How do you grip a surface that is oily in one place and charged right beside it? This site on an AraC family transcriptional regulator from an unclassified Sphingobacterium sets leucines and a phenylalanine next to a run of glutamates, with lysines and more aromatic rings just beyond.

Target: MRKFGINEYKLKNAFKDIFGDTVFSYIRKQKLKRAKDLLLNSELEIKEIAFLTGFKYWHHFVKVYFVYFHMKPQEVRIHQSC

Starting antibody Fv: VH: QVQLVQSGAEVKKPGSSVKVSCKASGGNFRSMSISWVRQAPGQGLEWMGWIAPIFGITNYAQKFQGRVIITADESSNTAYMELNSLKSEDTAVYYCAKPKRRRVRIRGRLRLAYEVIWGQGTMVTVSS VL: DIVLTQTPLSLPVSLGDQASISCRSSQSVVDSDGDNYFHWYLQKPGQSPKLLIYKVSNRASGVPDRFSGSGSGTDFTLKISRVEAEDLGVYFCSQDGEGPTTTFGAGTKLELK

Predicted starting complex, target first:
């Protein structure tokens, strides 16, 4: 598998420019929905949920979760009125 | 109130195995996460691993990978830590611990207060 | 893997003294949004550890206000403004990492002179 000659930031921006939005695959969507379920229905920590739902880095999970749900995972349990 | 009650002290020979239990009373066991931490006499704390009972999924410290098995039994609300191929340096008090959170309001802001509940510890002595 | 280095390892005090304990992490895991899982524990002889300060600076339930935690990046400090007899014991820092791991410092024994 060949690496591109451009940095990751430029590649992500090119995807957004070409496709008009951040790409949310079916698989990523299902991971995030499962993460929200775990946030609402367990005592697991944010980093534990990220691990269990297949995110290597929990800070990346937090960013992606926020983009999708418009609320940080840390705040979901505080505001369980949705 | 959640309490973690551990099994009693054990004396083991080198090369054998030990299985320490940690029973949760109160709370929803399936939704917890349980860590195991040990402390050799006069020494510091050493994290061994962790389990999420809801899926039976574990993560182990590299030092213990291949020797430790952490399991959970929902029917008895009990987590187990098994350590194999015991050596004299495995002599330690073994603790289970879990996080706990509750909503609090501090100066008008909602926050999650954090606590950790510890078991009473289980002394495991490995001697010939 | 994260390594935590506590200093000092032994801290002799008189009752009423101020005390300061340092913990240095080998890696920064600090998130400016307060997502730093750095904690302080106190362990008294014959007891399980007890959470003292969570997420750098927050006192756990029932912890007196003479205890304060601070720090950022890789450098963290626990301060006791006026040591009381009940504060004697061993203090541990901890840092949670990726793959839900935890690392502990070696401990600082707070003891009477």
């Amino acid at each position: 598998m060949r690496k591109f000659g451009i940095n990751e930031y430029k590649l992500k921006n090119a995807f957004k420019d070409i496709f008009g939005d951040t790409v949310f695959s079916y698989i990523r969507k299902q991971k995030l929905k499962r993460a929200k379920d775990l946030l609402l229905n367990s005592e697991l920590e944010i980093k534990e949920i990220a691990f269990l739902t297949g995110f290597k880095y929990w800070h990346h999970f937090v960013k992606v979760y926020f983009v999708y749900f418009h609320m940080k995972p840390q705040e979901v349990r505080i505001h369980q009125s949705c | 109130q959640v309490q973690l009650v551990q099994s009693g002290a054990e004396v083991k020979k080198p090369g054998s195995s030990v299985k320490v239990s940690c029973k949760a009373s109160g709370g929803n066991f399936r939704s917890m996460s349980i860590s195991w931490v040990r402390q050799a006499p006069g020494q510091g704390l050493e994290w061994m691993g962790w389990i999420a009972p809801i899926f039976g999924i574990t993560n182990y410290a590299q030092k213990f990978q291949g020797r430790v098995i952490i399991t959970a039994d929902e029917s008895s609300n009990t987590a187990y830590m098994e350590l194999n191929s015991l050596k004299s340096e495995d002599t330690a008090v073994y603790y289970c611990a879990k996080p706990k959170r509750r909503r609090v309001r501090i100066r008008g802001r909602l926050r999650l207060a954090y606590e950790v509940i510890w078991g009473q510890g289980t002394m495991v002595t490995v001697s010939s | 893997d994260i390594v935590l280095t506590q200093t000092p390892l032994s801290l002799p005090v008189s009752l009423g003294d101020q005390a300061s304990i340092s913990c240095r992490s080998s890696q920064s895991v600090v998130d400016s949004d307060g997502d730093n899982y750095f904690h302080w524990y106190l362990q008294k002889p014959g007891q399980s550890p007890k959470l003292l300060i969570y997420k750098v600076s927050n006192r756990a339930s029932g912890v007196p206000d003479r205890f304060s935690g601070s720090g950022s990046g890789t450098d963290f400090t626990l301060k006791i403004s006026r040591v009381e007899a009940e504060d004697l014991g061993v203090y541990f820092c901890s840092q949670d990492g990726e793959g839900p791991t935890t690392t502990f410092g070696a401990g600082t024994k707070l003891e009477l002179k």

Every structure and binding outcome here is a computer prediction, and none is a measurement. Numbering runs sequentially along each chain. Antibody residues are marked heavy or light, and all others belong to the target. Each trial modifies the baseline, the best design so far.

Trial 1. In CDR-L3, light D96 forms a salt bridge with target K47, and light G99 grazes F51. Do light D96->N and light G99->S damage binding?

Result: They do; predicted binding suffers. The variant cannot be placed reliably. Losing the charge pair is a plausible cause, though either swap could be responsible.

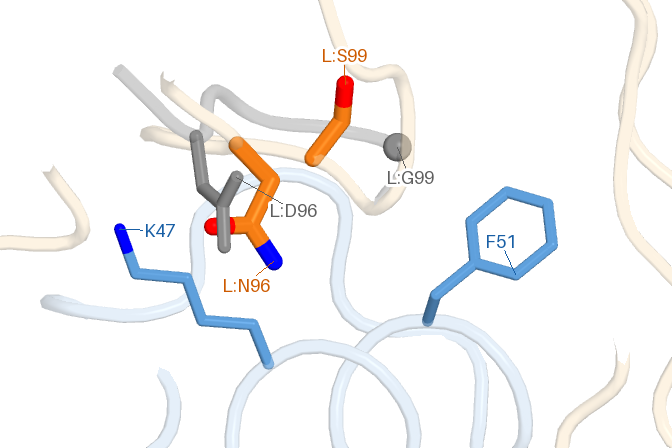
Light D96->N and light G99->S by target K47 and F51, with old side chains gray, new ones orange and target residues blue. In every panel, a dashed line is a polar contact in that particular model; some don't hold up in repeat predictions, and the text doesn't count them.

Trial 2. In CDR-L1, light D31 has no steady partner, while light Y37 rests against target W58. What do light D31->M and light Y37->D do to the interaction?

Result: They tighten it in the model, and both join the baseline. Light M31 takes over the packing against W58, and light D37 just reaches K47. A greasy chain by the ring and an acid near the lysine may both help.

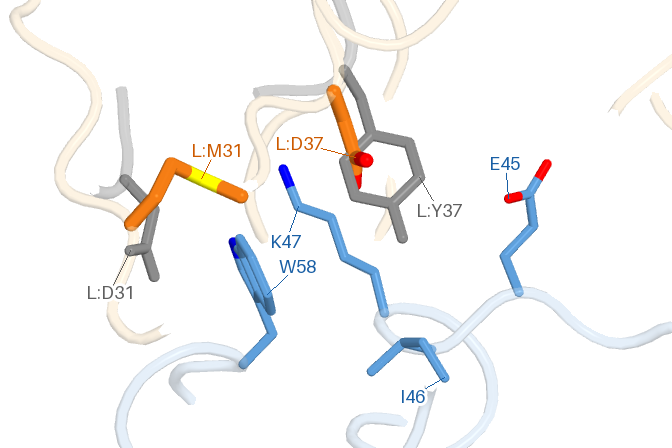
Light Y37->D and light D31->M with target E45, I46, K47 and W58.

Trial 3. Heavy S33, in CDR-H1, touches target L44 and hydrogen-bonds to E48. Would heavy S33->R help or hurt?

Result: Hurt, badly, by prediction. No dependable pose emerges. Arginine complements glutamate in charge, but is probably too large for serine's niche.

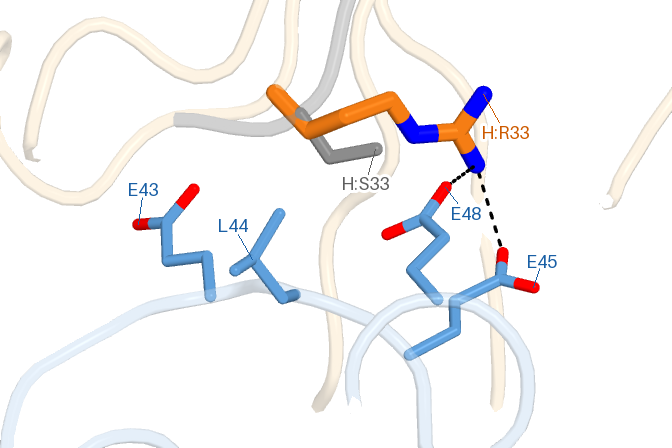
Heavy S33->R with target E43, L44, E45 and E48.

Trial 4. Heavy W50 in CDR-H2 covers target E48, F51 and L52, and heavy Y114 in CDR-H3 hydrogen-bonds to E45. Might heavy W50->V with heavy Y114->R bind more poorly?

Result: Yes, far poorer binding is expected. The new contacts are uncertain. Valine likely cannot cover what tryptophan does, though the arginine may share the blame.

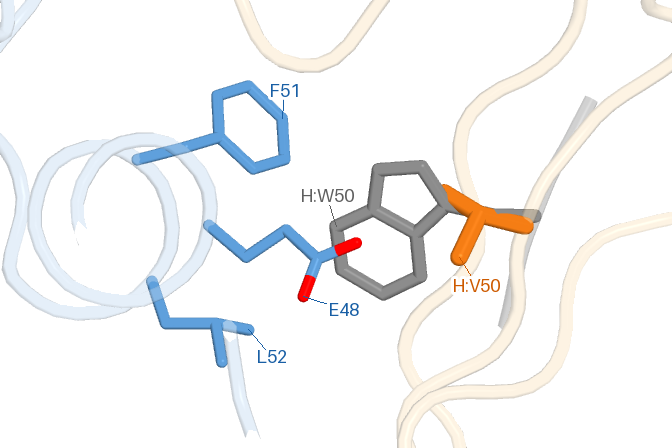
Heavy W50->V with target E48, F51 and L52.

Trial 5. Heavy F55 in CDR-H2 lies against target L38 and L52, and light P100 in CDR-L3 against K47, E48 and F51. Do heavy F55->Y and light P100->N damage binding?

Result: They do; computed binding suffers. There is no trustworthy pose, but both swaps add polarity beside hydrophobic residues, which may be the cost.

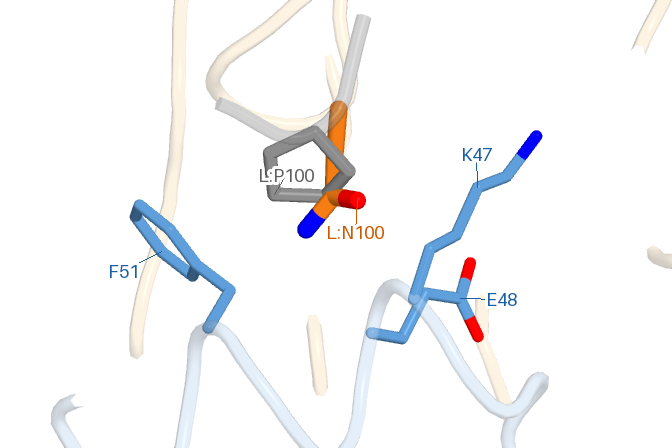
Light P100->N with target K47, E48 and F51.

Trial 6. In CDR-H3, heavy L110 brushes target I78, and heavy L112 leans on R77 and I78. What do heavy L110->H and heavy L112->M do to the interaction?

Result: They are predicted to loosen it. The geometry is unresolved; perhaps leucines suit I78 better than a polar ring and a more flexible chain.

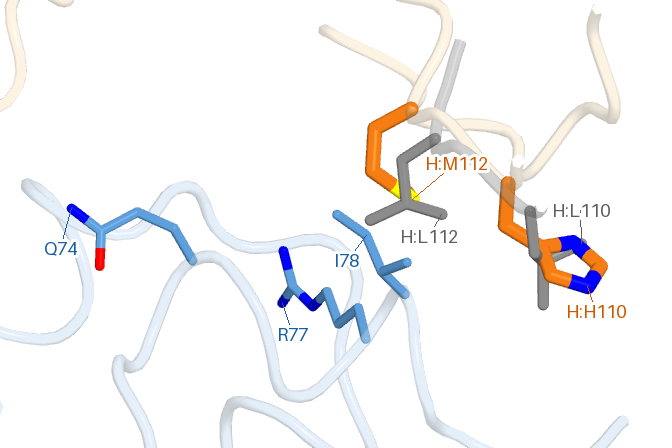
Heavy L112->M and heavy L110->H with target Q74, R77 and I78.

Trial 7. Heavy A52 in CDR-H2 sits against target L52, and light S32 in CDR-L1 skims H59 and V62. Would heavy A52->R and light S32->D help or hurt?

Result: Hurt, and greatly, in the model. No convincing pose is found. Crowding a long, charged chain against leucine is the likelier problem, but the swaps are not separated.

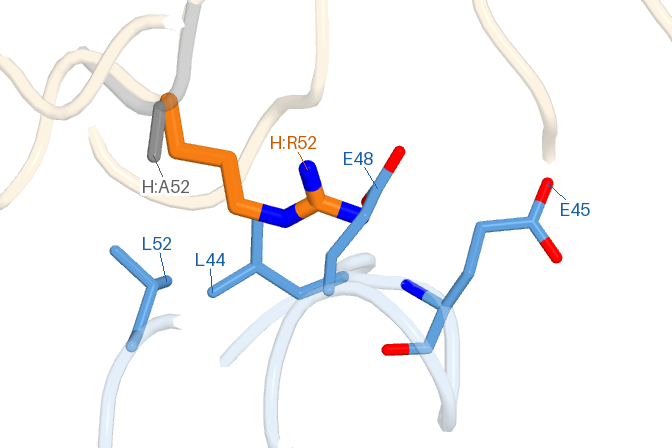
Heavy A52->R, overlaid on the baseline pose, with target L44, E45, E48 and L52.

Trial 8. Heavy R101 in CDR-H3 pairs with target E45, hydrogen-bonds to the E43 backbone and lies against the like-charged R77. Light G99 grazes F51. Might heavy R101->K with light G99->L bind more poorly?

Result: Yes, much poorer binding is expected. Without a reliable structure, two explanations stay open: lysine lacks arginine's spread of hydrogen-bond donors, and leucine may not fit where glycine does.

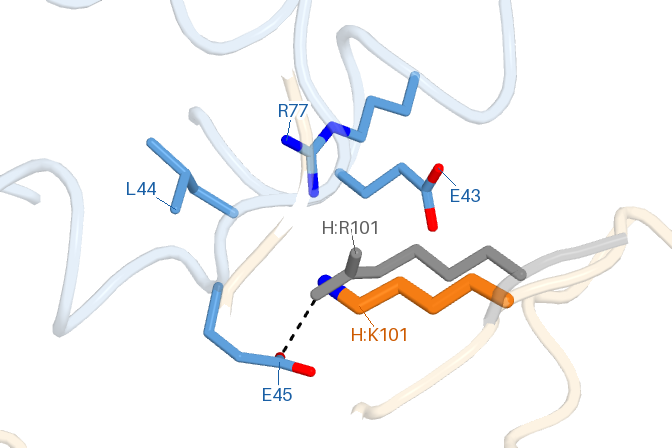
Heavy R101->K with target E43, L44, E45 and R77.

Trial 9. Heavy S31 in CDR-H1 touches target S42 and shares a backbone hydrogen bond with E43. Light D33 in CDR-L1 contacts K72 and Q74. Do heavy S31->K and light D33->S damage binding?

Result: They don't; predicted binding improves, and both enter the baseline. Heavy K31 keeps the old contacts and adds N41, while light S33 only brushes K72. Elsewhere, light T101 and light T102 gain hydrogen bonds to K47. Both swaps make the antibody more positive, which may suit the site's glutamates.

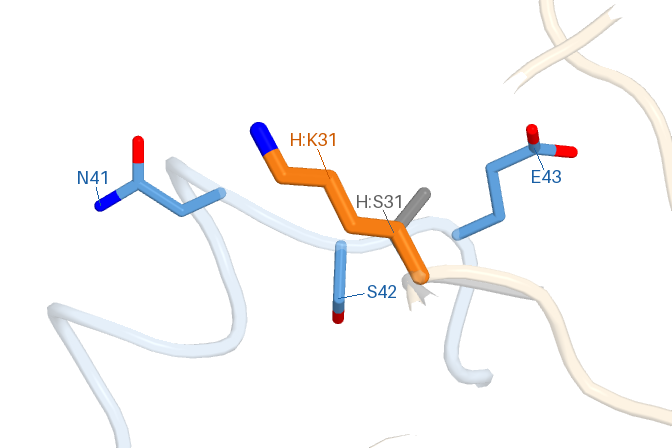
Heavy S31->K with target N41, S42 and E43.

Trial 10. Light D37 now rests against target W58. What does light D37->H do to the interaction?

Result: It sharply loosens the modelled interaction. Histidine still meets W58, but light D96 loses its salt bridge to K47, and light P100 leaves F51. With tyrosine here in an earlier, weaker design, the pattern suggests that a small acid suits this spot better than a ring.

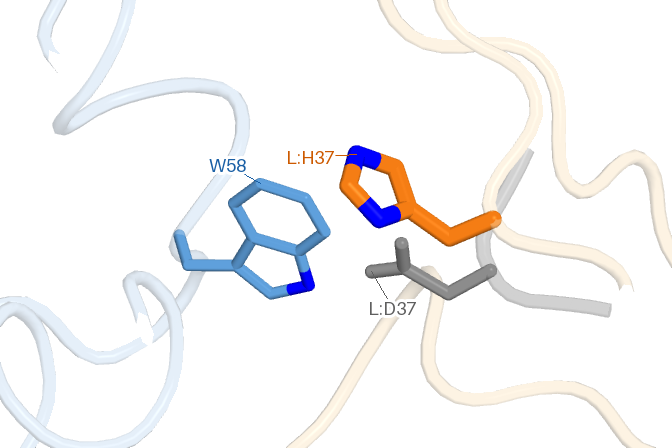
Light D37->H with target W58.

Trial 11. Light E98, in CDR-L3, lies against target K56. Would light E98->H help or hurt?

Result: Hurt, with a large predicted loss. Histidine makes only glancing contact with Y57, and light D37 parts from W58. Glutamate's reach and negative charge probably fit this lysine-bearing loop better.

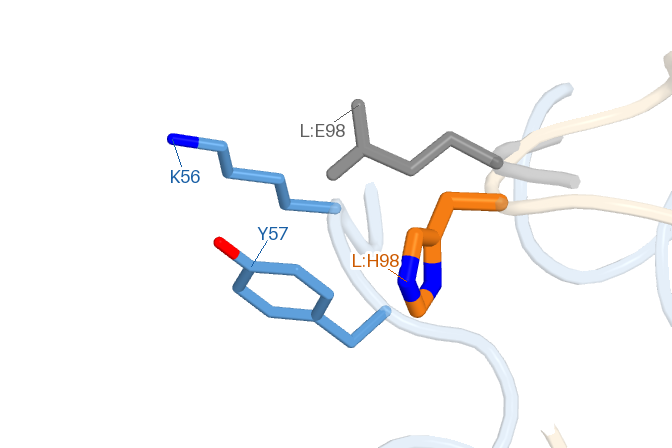
Light E98->H with target K56 and Y57.

Trial 12. Heavy R102 in CDR-H3 has no lasting target contact, and light E98 touches K56. Might heavy R102->K with light E98->H bind more poorly?

Result: Yes, far poorer binding is expected. The pose is uncertain, but the histidine swap alone could account for the drop.

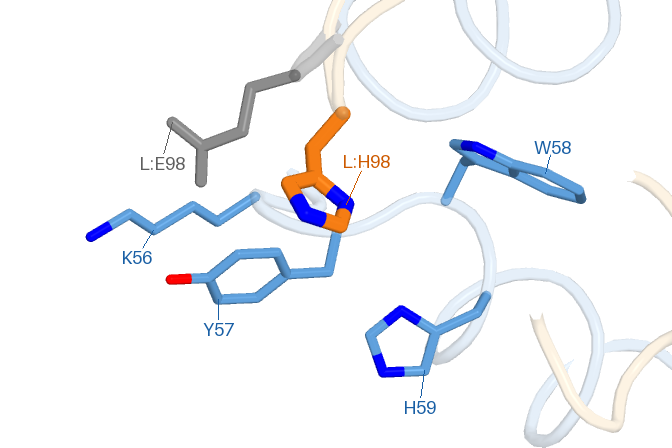
Light E98->H with target K56, Y57, W58 and H59.

Trial 13. Heavy F55 nestles against target L38 and L52. Does heavy F55->H damage binding?

Result: It does; computed binding suffers. Histidine only skims R34, L38 and L52. As the tyrosine variant also hints, these leucines seem to prefer a wholly nonpolar ring.

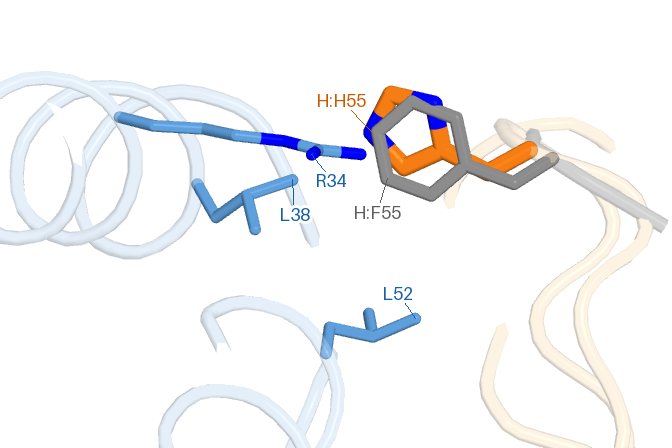
Heavy F55->H with target R34, L38 and L52.

Trial 14. Light V29, in CDR-L1, makes no consistent contact with the target. What does light V29->D do to the interaction?

Result: It tightens the predicted interaction and joins the baseline. The aspartate itself merely grazes H59. However, light D37 trades its W58 contact for a salt bridge with K47, light D96 gains a backbone hydrogen bond to K47, and light E98 bonds to the W58 backbone. The benefit may be indirect, through a resettling of the light loops.

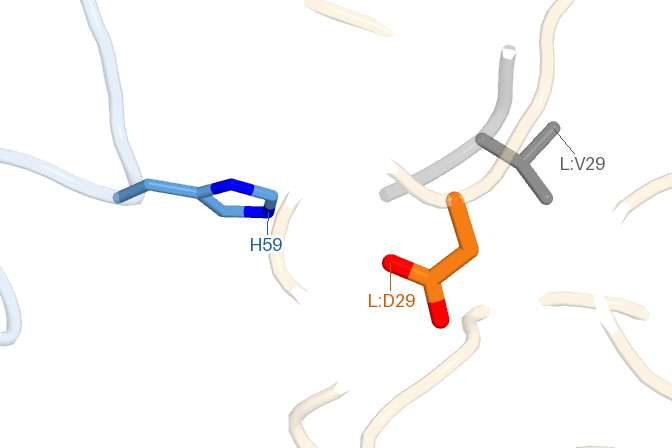
Light V29->D with target H59.

Trial 15. Heavy E115 in CDR-H3 has no steady target partner, while light E98 now touches Y57 and hydrogen-bonds to W58. Would heavy E115->Q and light E98->H help or hurt?

Result: Hurt, by prediction. Heavy Q115 remains without a partner, and light H98 keeps Y57 but loses W58. The missing hydrogen bonds are the likely cost.

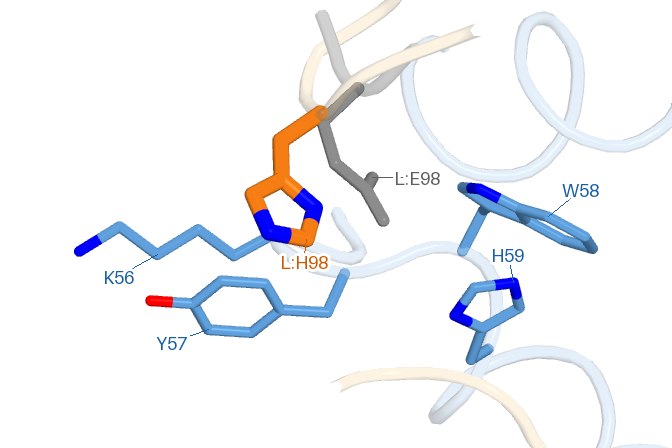
Light E98->H beside target K56, Y57, W58 and H59.

Trial 16. Heavy L110 brushes target I78, and light D96 has its backbone hydrogen bond to K47. Might heavy L110->T with light D96->E bind more poorly?

Result: Yes, poorer binding is expected. Heavy T110 still brushes I78, but light E96 loses the K47 bond and approaches E45. Repulsion between the acids may outweigh a new salt bridge from light D29 to K47.

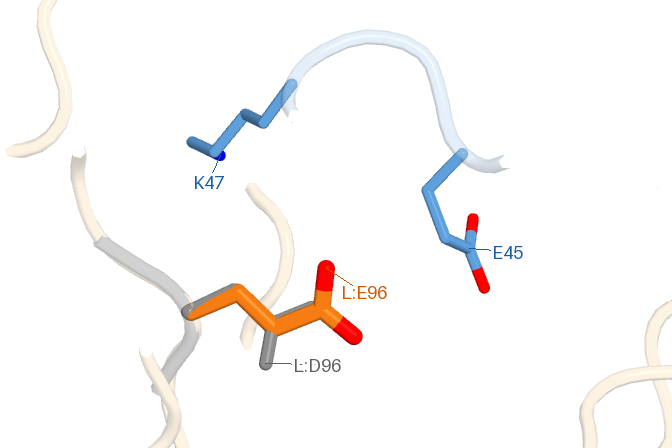
Light D96->E with target E45 and K47.

The best design is the baseline from trial 14, carrying heavy S31->K, light V29->D, light D31->M, light D33->S and light Y37->D. It is predicted to bind far better than the start, with moderate confidence in the modelled interface.

Final design: VH: QVQLVQSGAEVKKPGSSVKVSCKASGGNFRKMSISWVRQAPGQGLEWMGWIAPIFGITNYAQKFQGRVIITADESSNTAYMELNSLKSEDTAVYYCAKPKRRRVRIRGRLRLAYEVIWGQGTMVTVSS VL: DIVLTQTPLSLPVSLGDQASISCRSSQSDVMSSGDNDFHWYLQKPGQSPKLLIYKVSNRASGVPDRFSGSGSGTDFTLKISRVEAEDLGVYFCSQDGEGPTTTFGAGTKLELK

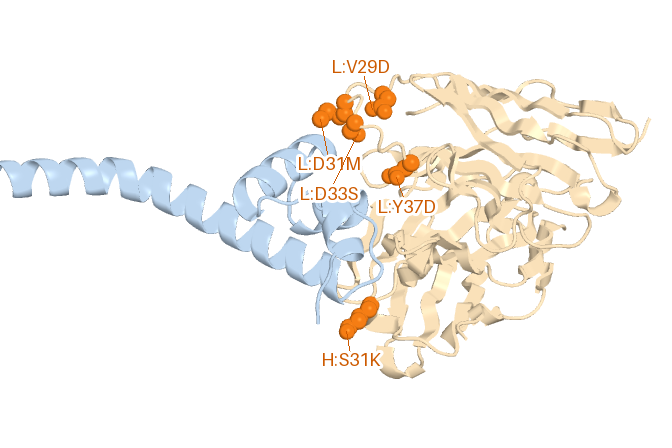
The final complex, with the target pale blue, the antibody pale orange and side chains that differ from the start as orange spheres.

So what does this target want? Over its L38, F51 and L52 patch, the predictions favor nonpolar cover from heavy W50, heavy F55, heavy I57 and light P100, with a small residue at heavy 52. Its glutamates call for well-fitted donors and positive charges: heavy K98 for E43, heavy R101 and heavy Y114 for E45, and little heavy S33 for E48. At the edges, heavy K31 meets N41 and S42, and heavy L112 meets I78.

Around target K47 and W58, the predictions favor acids of the proper length: aspartate at light 37 and light 96, and glutamate at light 98, apparently supported by light D29. They argue against histidine at light 37, light 98 or heavy 55, and against arginine at heavy 33 and probably heavy 52. Even swaps that preserve charge at heavy 101 or light 96 deserve caution, although that evidence comes only from paired changes.